The target is the ThiamineS protein from Desulfovibrionales.

Target sequence: MDIEIKCFATLSRFTPEGGRMQLDGGTTVAGVMQALGIAADDVKIVFINGIHATPETVLQSGDRLGLFPAVGGG

Starting antibody Fv, numbered sequentially along each chain: VH: QITLKESGPTLVKPTQTLTLTCTFSGFSNSSNNFGWSWIRQPPGKALEWLALINSRDQKLNNPSLKSRLTVTKDTSKNQVVLTMTNMDPVDTATYYCARADFDLNFDYWGQGTLVTVSS VL: DIQMTQSPSSLSTSVGDRVTITCRASQGINDNLAWYQQKPGKAPKLLIYEADKLESGVASRFSGSGSGTDFTFTISSLQPEDVATYFCQQYDPDFTTFGQGTKLEIK

Co-folded model of the target and the binder:
Amino acid sequence: MDIEIKCFATLSRFTPEGGRMQLDGGTTVAGVMQALGIAADDVKIVFINGIHATPETVLQSGDRLGLFPAVGGG
Amino acid sequence: QITLKESGPTLVKPTQTLTLTCTFSGFSNSSNNFGWSWIRQPPGKALEWLALINSRDQKLNNPSLKSRLTVTKDTSKNQVVLTMTNMDPVDTATYYCARADFDLNFDYWGQGTLVTVSS
Amino acid sequence: DIQMTQSPSSLSTSVGDRVTITCRASQGINDNLAWYQQKPGKAPKLLIYEADKLESGVASRFSGSGSGTDFTFTISSLQPEDVATYFCQQYDPDFTTFGQGTKLEIK
């Protein structure tokens, strides 16, 4: 399945070229973070399609995943 | 080219229910996994966010208005529908629909529709 | 809920001048802040997101800065077409509120 992804602020360097990823069915947000080399503690906020989600959320084809860094909380 | 257009009544009496439709175009349903939001602006006043619905049918409502708001979508028609109950003259405003991309900031807006609540 | 307070409420200045508008959040919002331009009778236009990121197609004279509770919007050299109301928006994950706006005019 394909998703779109954008990593924000200090995470922006992890955004894949073209802003897209191919994933196996059943992949979670945490699985994407691991695949990109993003430490769990570095992500404060997860958005899918404009709404807050969690690392345990299973991605669907066409999802727009936003990852936002921990600011002030570390 | 992406466009959004609000439609519905422009005059509503106090206590009535308002139903507004946002029609979005310029893309296919398979490529529009965004958040769709309703925002209003009373004349000369600040914008107030009302609600959002996304392609997964997840919903957010402004907590201060939650009991009055329903947002639904019809993907076959590229439409998002706002229902707001028990209208009052203070609800007189221009109502906008807007698109949220990755978060709750809004990159595309409709032209807005003025709804007047008056007896 | 999070209150957004803009300053000033109105501003009149000359073409070519540097314009500065501020927003203060009633609690920390990290960099979850956007700036919009709204011309009379028109829908808002997103200029800046994430406090300091310029939206695609927006002129480089617009900029933003700040984090936490205090944020600044700047027009480096005011142009005639920049006459509008400008407002900030906080967008914490599940809730958003807007500032009351700053009306910008040219004298």
């Amino acid at each position: 399945m394909d998703i779109e992804i954008k990593c924000f602020a200090t995470l922006s360097r992890f955004t894949p070229e073209g802003g897209r990823m191919q994933l196996d069915g059943g992949t979670t947000v945490a699985g994407v973070m691991q695949a990109l080399g993003i430490a769990a503690d570095d992500v404060k906020i997860v958005f899918i399609n404009g709404i807050h989600a969690t690392p345990e959320t299973v991605l669907q084809s066409g999802d727009r995943l936003g990852l936002f860094p921990a600011v002030g909380g570390g | 080219q992406i466009t959004l257009k609000e439609s519905g009544p422009t005059l509503v009496k106090p206590t009535q229910t308002l139903t507004l439709t946002c029609t979005f175009s310029g893309f296919s349903n398979s490529s529009n996994n965004f958040g769709w939001s309703w925002i209003r602006q009373p004349p000369g006043k600040a914008l107030e966010w009302l609600a959002l619905i996304n392609s997964r049918d997840q919903k957010l409502n402004n907590p201060s208005l939650k009991s009055r708001l329903t947002v639904t979508k019809d993907t076959s028609k590229n439409q998002v529908v706002l229902t707001m109950t028990n209208m009052d003259p203070v609800d007189t405003a221009t109502y906008y629909c807007a698109r949220a991309d990755f978060d709750l900031n809004f990159d595309y807006w409709g032209q807005g529709t003025l709804v007047t609540v008056s007896s | 809920d999070i209150q957004m307070t803009q300053s000033p409420s109105s501003l009149s200045t000359s073409v070519g001048d540097r314009v500065t508008i501020t927003c203060r959040a009633s609690q920390g919002i990290n960099d979850n802040l956007a700036w919009y331009q709204q011309k009379p009778g028109k829908a808002p236009k997103l200029l800046i997101y994430e406090a300091d990121k310029l939206e695609s197609g927006v002129a480089s004279r617009f900029s933003g800065s700040g984090s936490g509770t205090d944020f600044t919007f700047t027009i480096s050299s005011l142009q005639p077409e920049d006459v509008a109301t400008y407002f900030c928006q906080q967008y914490d994950p599940d809730f958003t509120t807007f500032g009351q706006g700053t009306k910008l005019e040219i004298k």

All structures and binding outcomes here are predictions, with no experimental measurements behind them.

## Variant 1: VL D31F

VL D31F seems to enhance predicted affinity. The aspartate in CDR-L1 only grazes target Ala9, whereas phenylalanine lies against target Phe68, Pro69 and Val71. This nonpolar patch probably suits an aromatic ring better than a carboxylate, which is costly to strip of water. VH Asn33 also gains contact with target Arg64. The variant becomes the incumbent.

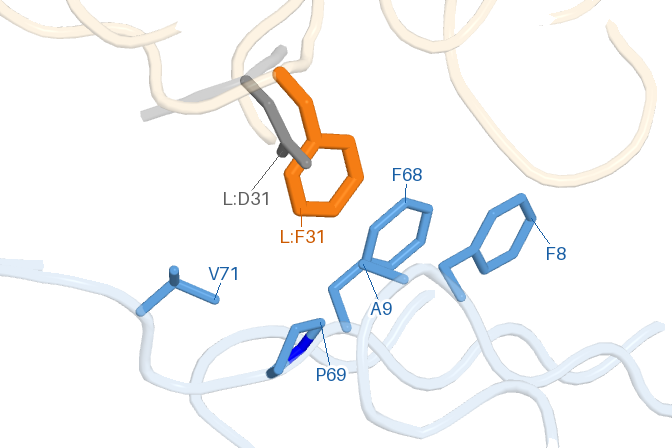
VL D31F, with the old side chain gray, the new one orange, and target residues including Ala9, Phe68, Pro69 and Val71 blue. These views use one predicted model apiece and draw its polar contacts as dashes; the description keeps to bonds found in a majority of the models.

## Variant 2: VH Q58W, VL D92S

When VH Q58W and VL D92S are applied, modelled binding strengthens. VH Gln58 in CDR-H2 just reaches target Ile51, but tryptophan spreads across target Ile48, Ile51, Ala53 and Thr57. Nearby, VH Asn54 gains a hydrogen bond to the backbone of target Ile48, while VH Arg56 stops packing against that residue.

VL position 92 has no lasting target contact before or after, so the indole is the likelier contributor, though this pair cannot establish that. Both mutations carry forward.

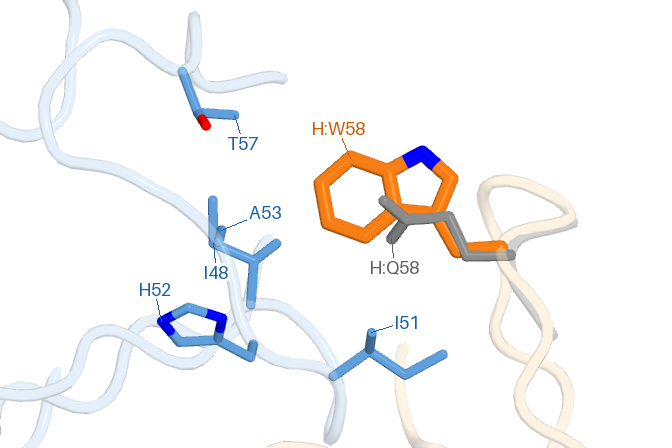
VH Q58W beside target Ile48, Ile51, His52, Ala53 and Thr57.

## Variant 3: VH W58Q

For the VH W58Q variant, predicted binding strength shrinks. Glutamine only brushes target Ile48 and Ile51, VH Asn54 loses its new hydrogen bond, and VH Arg56 returns to target Ile48. Because VL Ser92 remains, this reversion isolates the tryptophan's benefit, which probably comes from covering a largely hydrophobic surface. VH Trp58 stays.

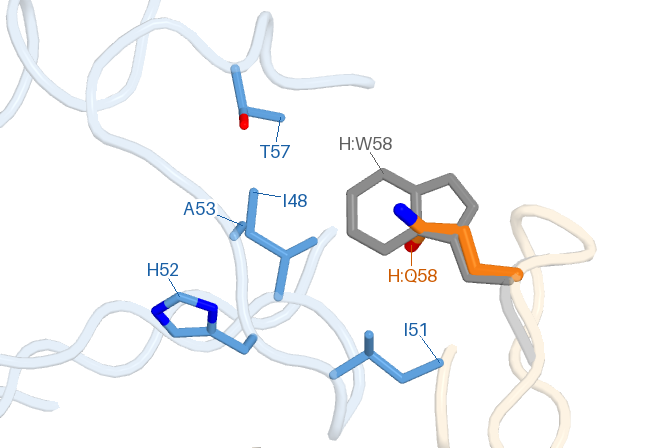
VH W58Q beside target Ile48, Ile51, His52, Ala53 and Thr57.

## Variant 4: VH R56N, VH D101Y

The variant with VH R56N and VH D101Y is expected to bind far less tightly than the incumbent. VH Arg56 normally forms a salt bridge with target Asp63, hydrogen-bonds to the backbone of target Val58 and rests against target Gln60. In CDR-H3, VH Asp101 pairs with target Arg64.

The variant cannot be placed reliably on the target. Removing both charges is a plausible cause, but their shares are unresolved, and neither mutation is kept.

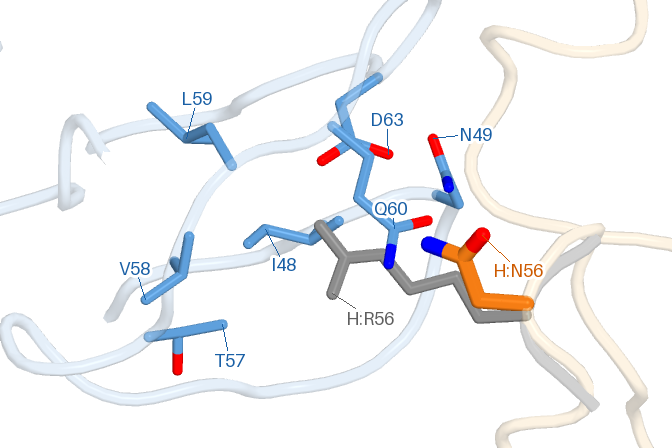
VH R56N laid onto the earlier pose, near target Val58, Gln60 and Asp63.

## Variant 5: VH G35Q, VL P93T

Swapping in VH G35Q and VL P93T is predicted to leave the Fv a much weaker binder. VH Gly35 in CDR-H1 shares a main-chain hydrogen bond with target Asn49, and VL Pro93 in CDR-L3 sits against target Ile45 and His52. The variant docks differently, with the glutamine skimming target Phe8 and the threonine making no stable contact. Added bulk or loss of the rigid proline could each upset the fit. The incumbent stands.

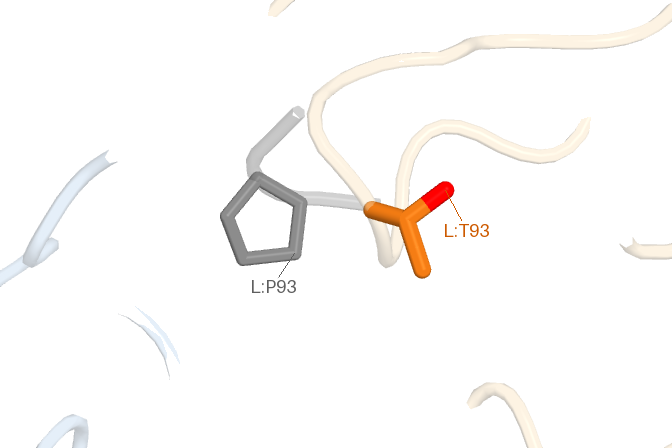
VL P93T, with the old binder laid onto the new pose and no target residue close enough to draw.

## Variant 6: VH S31T, VL E50F

Taken together, VH S31T and VL E50F give far weaker computed binding than the incumbent. VH Ser31 has no consistent target partner, while VL Glu50 in CDR-L2 leans on target Phe8 and hydrogen-bonds to the backbone of target Ala9. A phenylalanine side chain cannot hydrogen-bond that way, making VL E50F the stronger suspect, but no dependable complex emerges to check this. Both are dropped.

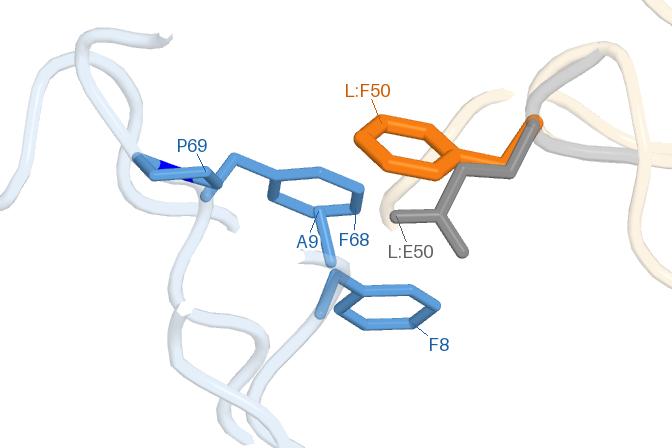
VL E50F laid onto the earlier pose, near target Phe8, Ala9, Phe68 and Pro69.

## Variant 7: VH N54S

VH N54S seems to diminish predicted affinity sharply. This CDR-H2 asparagine hydrogen-bonds to the backbone of target Ile48 and Asn49 and nestles against target Asn49 and Ile51. With serine, the binding orientation becomes uncertain. Serine is polar too, but probably lacks the reach and geometry of the amide's donor and acceptor. The incumbent keeps its asparagine.

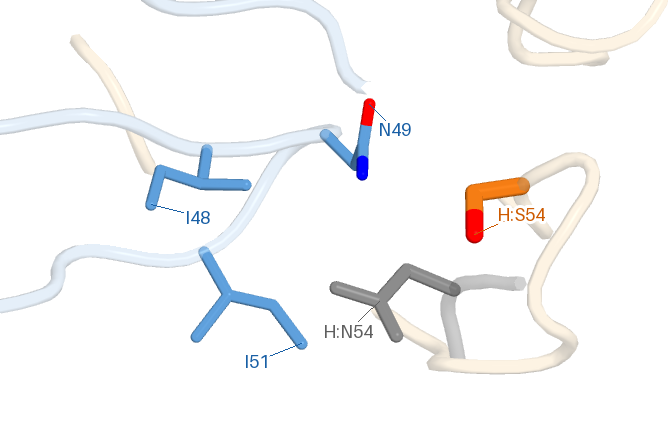
VH N54S beside target Ile48, Asn49 and Ile51.

## Variant 8: VH F102W, VH L104Q

When VH F102W and VH L104Q are applied, the hold on the target is expected to strengthen. Both lie in CDR-H3. Tryptophan keeps the phenylalanine's contacts with target Ile5, Lys6, Phe8, Arg64 and Leu65, and trades target Gly66 for Glu4. Where leucine hardly reaches target Phe47 and Gly50, glutamine packs against the former and hydrogen-bonds to the latter's backbone. VL Phe31 also picks up target Gly72.

The broader ring over the target's strands and the new hydrogen bond could each help. Both mutations enter the incumbent.

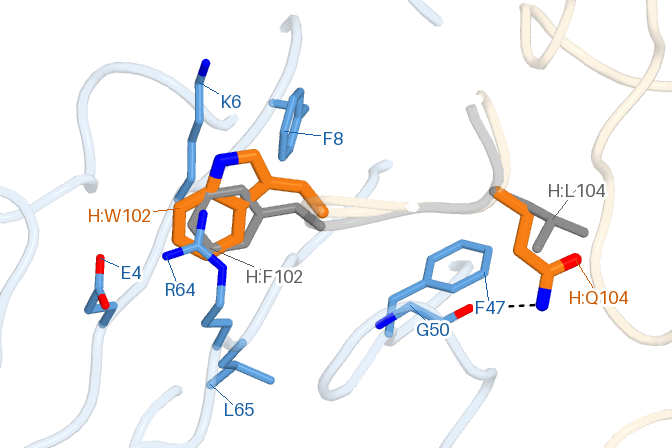
VH F102W and VH L104Q among target Glu4, Lys6, Phe8, Phe47, Gly50, Arg64 and Leu65.

## Variant 9: VH G35Q

For VH G35Q alone, the computed strength of binding falls. Glutamine packs against target Gly50 and Ile51, but the glycine's main-chain bond to target Asn49 disappears. VH Gln104 also loses its bond to target Gly50, and VH Leu60 comes off target Ile51. A side chain here apparently prevents the close approach that glycine allows, so glycine is retained.

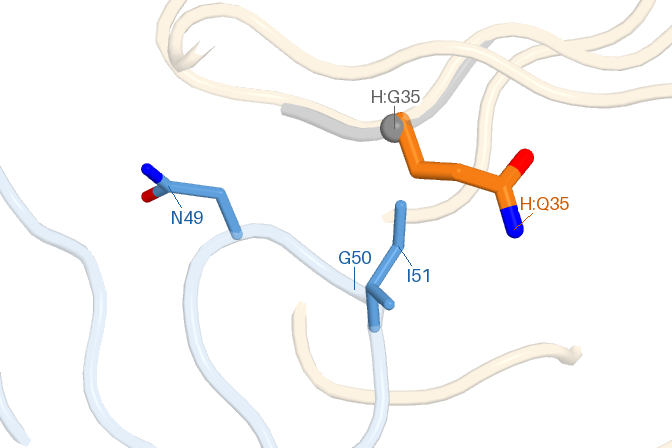
VH G35Q beside target Asn49, Gly50 and Ile51.

## Variant 10: VH G35Q, VH D103T

The variant combining VH G35Q and VH D103T should, by prediction, bind far less tightly than the incumbent. Glutamine again replaces the main-chain bond with packing, now against target Asn49 and Gly50. Threonine touches target Phe47 and Phe68, just as VH Asp103 does. Elsewhere, VH Phe34 loses target Arg64 and VH Gln104 loses target Phe47.

The drop exceeds that for VH G35Q alone, suggesting that threonine adds a cost in this setting, though its own contacts do not explain why. Neither mutation is adopted.

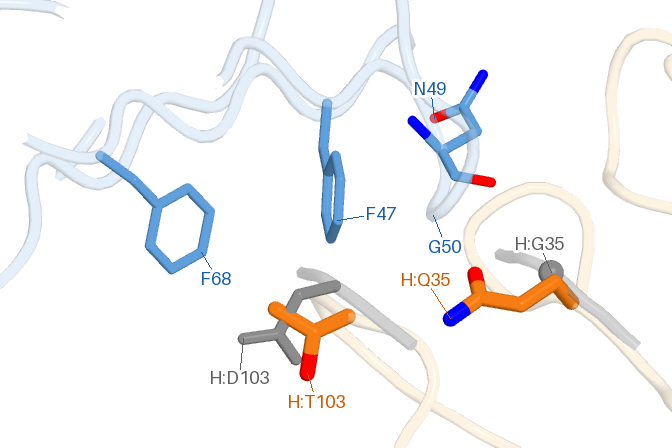
VH D103T and VH G35Q with target Phe47, Asn49, Gly50 and Phe68.

## Variant 11: VH R56Q, VL P93Y

Swapping in VH R56Q and VL P93Y leaves a much weaker predicted binder. The Fv reorients, so VH position 56 abandons target Val58, Gln60 and Asp63 for target Ile45, Phe47 and His52, roughly the patch VL Pro93 had occupied. The tyrosine merely grazes target Lys6. Either the missing charge or the bulky ring could disfavor the original arrangement, and the incumbent is unchanged.

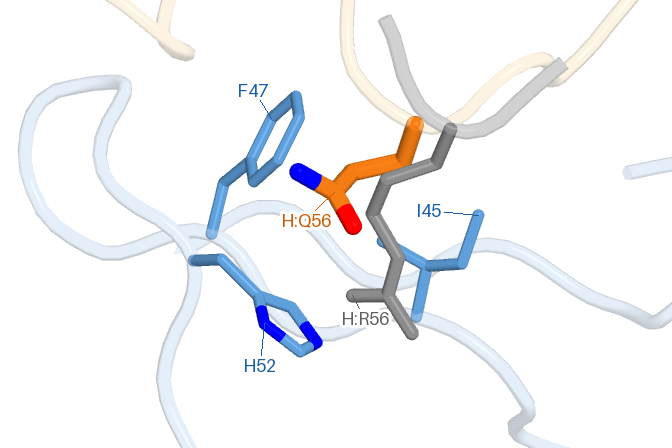
VH R56Q, with the old binder laid onto the new pose, near target Ile45, Phe47 and His52.

## Variant 12: VH R56P, VL N30T

Taken as a pair, VH R56P and VL N30T are predicted to loosen binding greatly. Proline cannot reproduce the arginine's salt bridge to target Asp63 and may distort CDR-H2. The threonine replaces a CDR-L1 asparagine that hydrogen-bonds to the backbone of target Ala70. Without a trustworthy docked structure, the new contacts are unknown. Both mutations are set aside.

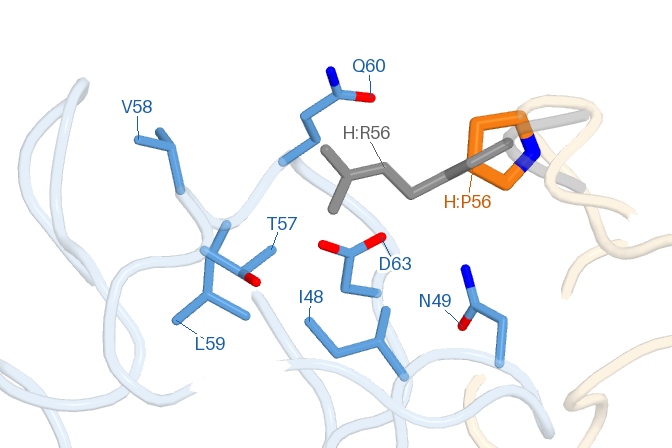
VH R56P laid onto the earlier pose, near target Val58, Gln60 and Asp63.

## Variant 13: VH F34L, VH W102M

VH F34L with VH W102M seems to diminish modelled affinity severely. VH Phe34 and VH Trp102 both contact target Arg64, and the tryptophan also covers the neighboring strand surface. The variant finds no convincing placement. Leucine and methionine remain hydrophobic, so aromatic size and flatness probably matter at one or both positions. Both rings stay.

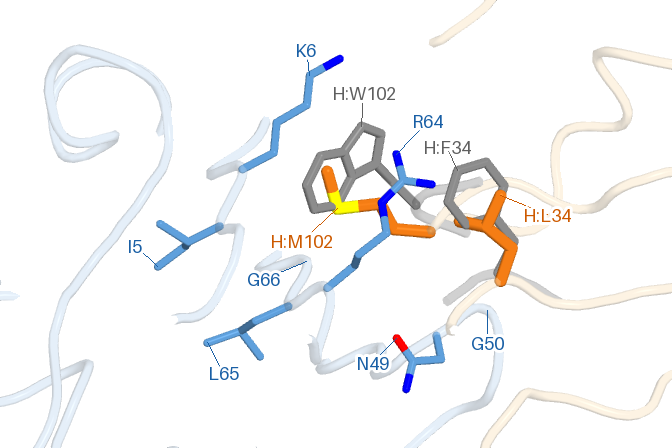
VH W102M and VH F34L with target residues including Ile5, Lys6, Arg64 and Leu65.

## Variant 14: VH N54M, VL P93I

When VH N54M and VL P93I are applied, predicted binding weakens drastically. The Fv sits differently, with methionine against target Phe47 and isoleucine barely reaching target Lys6, away from the proline's partners, target Ile45 and His52. Methionine cannot supply the asparagine's hydrogen bonds to the target backbone. That fits the serine result, although losing the proline may also contribute. Neither change carries forward.

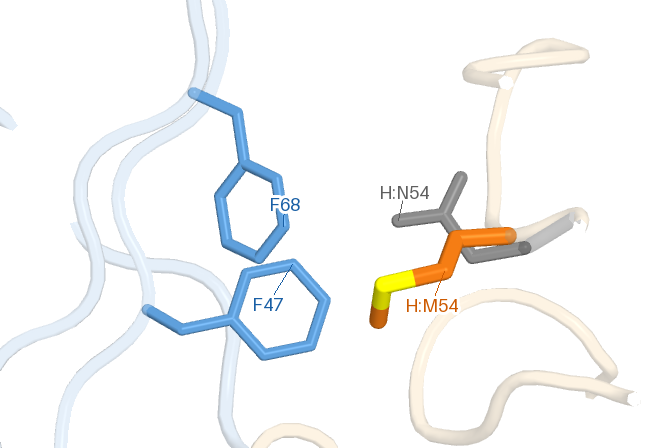
VH N54M, with the old binder laid onto the new pose, near target Phe47 and Phe68.

## Variant 15: VH F34I, VH R56L

For the variant with VH F34I and VH R56L, expected binding strength shrinks steeply. In an altered orientation, isoleucine finds no steady replacement for the phenylalanine's contact with target Arg64. Leucine, unable to pair with target Asp63, lands on target Ile45, Phe47 and His52. Every replacement of VH Arg56 accompanies a large predicted loss, which suggests that it anchors the complex, but it is never mutated alone. The incumbent remains.

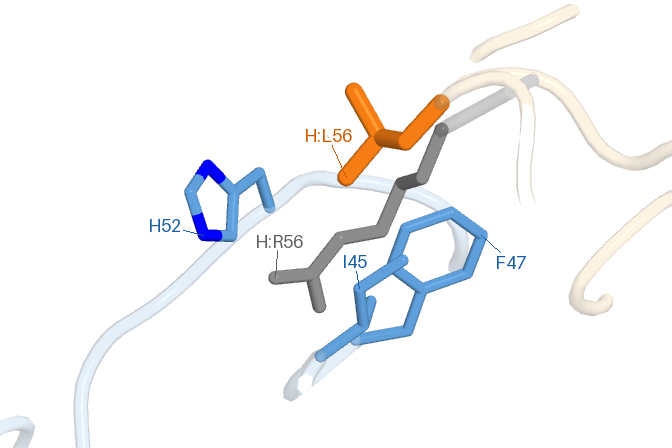
VH R56L, with the old binder laid onto the new pose, near target Ile45, Phe47 and His52.

## The design and its target

The best design is variant 8, carrying VH Q58W, F102W and L104Q with VL D31F and D92S. It is predicted to bind far better than the starting Fv, with moderate confidence in the modelled interface.

Final sequence: VH: QITLKESGPTLVKPTQTLTLTCTFSGFSNSSNNFGWSWIRQPPGKALEWLALINSRDWKLNNPSLKSRLTVTKDTSKNQVVLTMTNMDPVDTATYYCARADWDQNFDYWGQGTLVTVSS VL: DIQMTQSPSSLSTSVGDRVTITCRASQGINFNLAWYQQKPGKAPKLLIYEADKLESGVASRFSGSGSGTDFTFTISSLQPEDVATYFCQQYSPDFTTFGQGTKLEIK

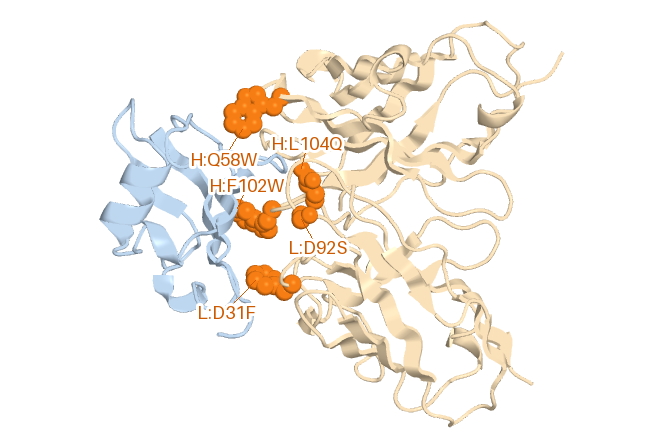
The final complex, with the target pale blue, the binder pale orange and side chains that differ from the start as orange spheres.

The predictions favor aromatic side chains on separate target patches: VL Phe31 on the loop around Pro69 and Val71, VH Trp58 over Ile48 and Ile51, and VH Trp102 across the strands bearing Lys6 and Arg64. Single mutations support the first two, while the third is favored jointly with VH Gln104.

Around the target's Asn49 and Gly50 turn, they favor close backbone recognition, with asparagine at VH 54, glycine at VH 35 and probably glutamine at VH 104. Paired mutations also argue for keeping VH Arg56 opposite target Asp63 and VH Asp101 opposite target Arg64, along with VH Phe34, VH Asp103, VL Glu50 and VL Pro93. The changes they disfavor are crowding that turn, replacing the amide at VH 54, shrinking the aromatic side chains and, less certainly, neutralizing the salt bridges.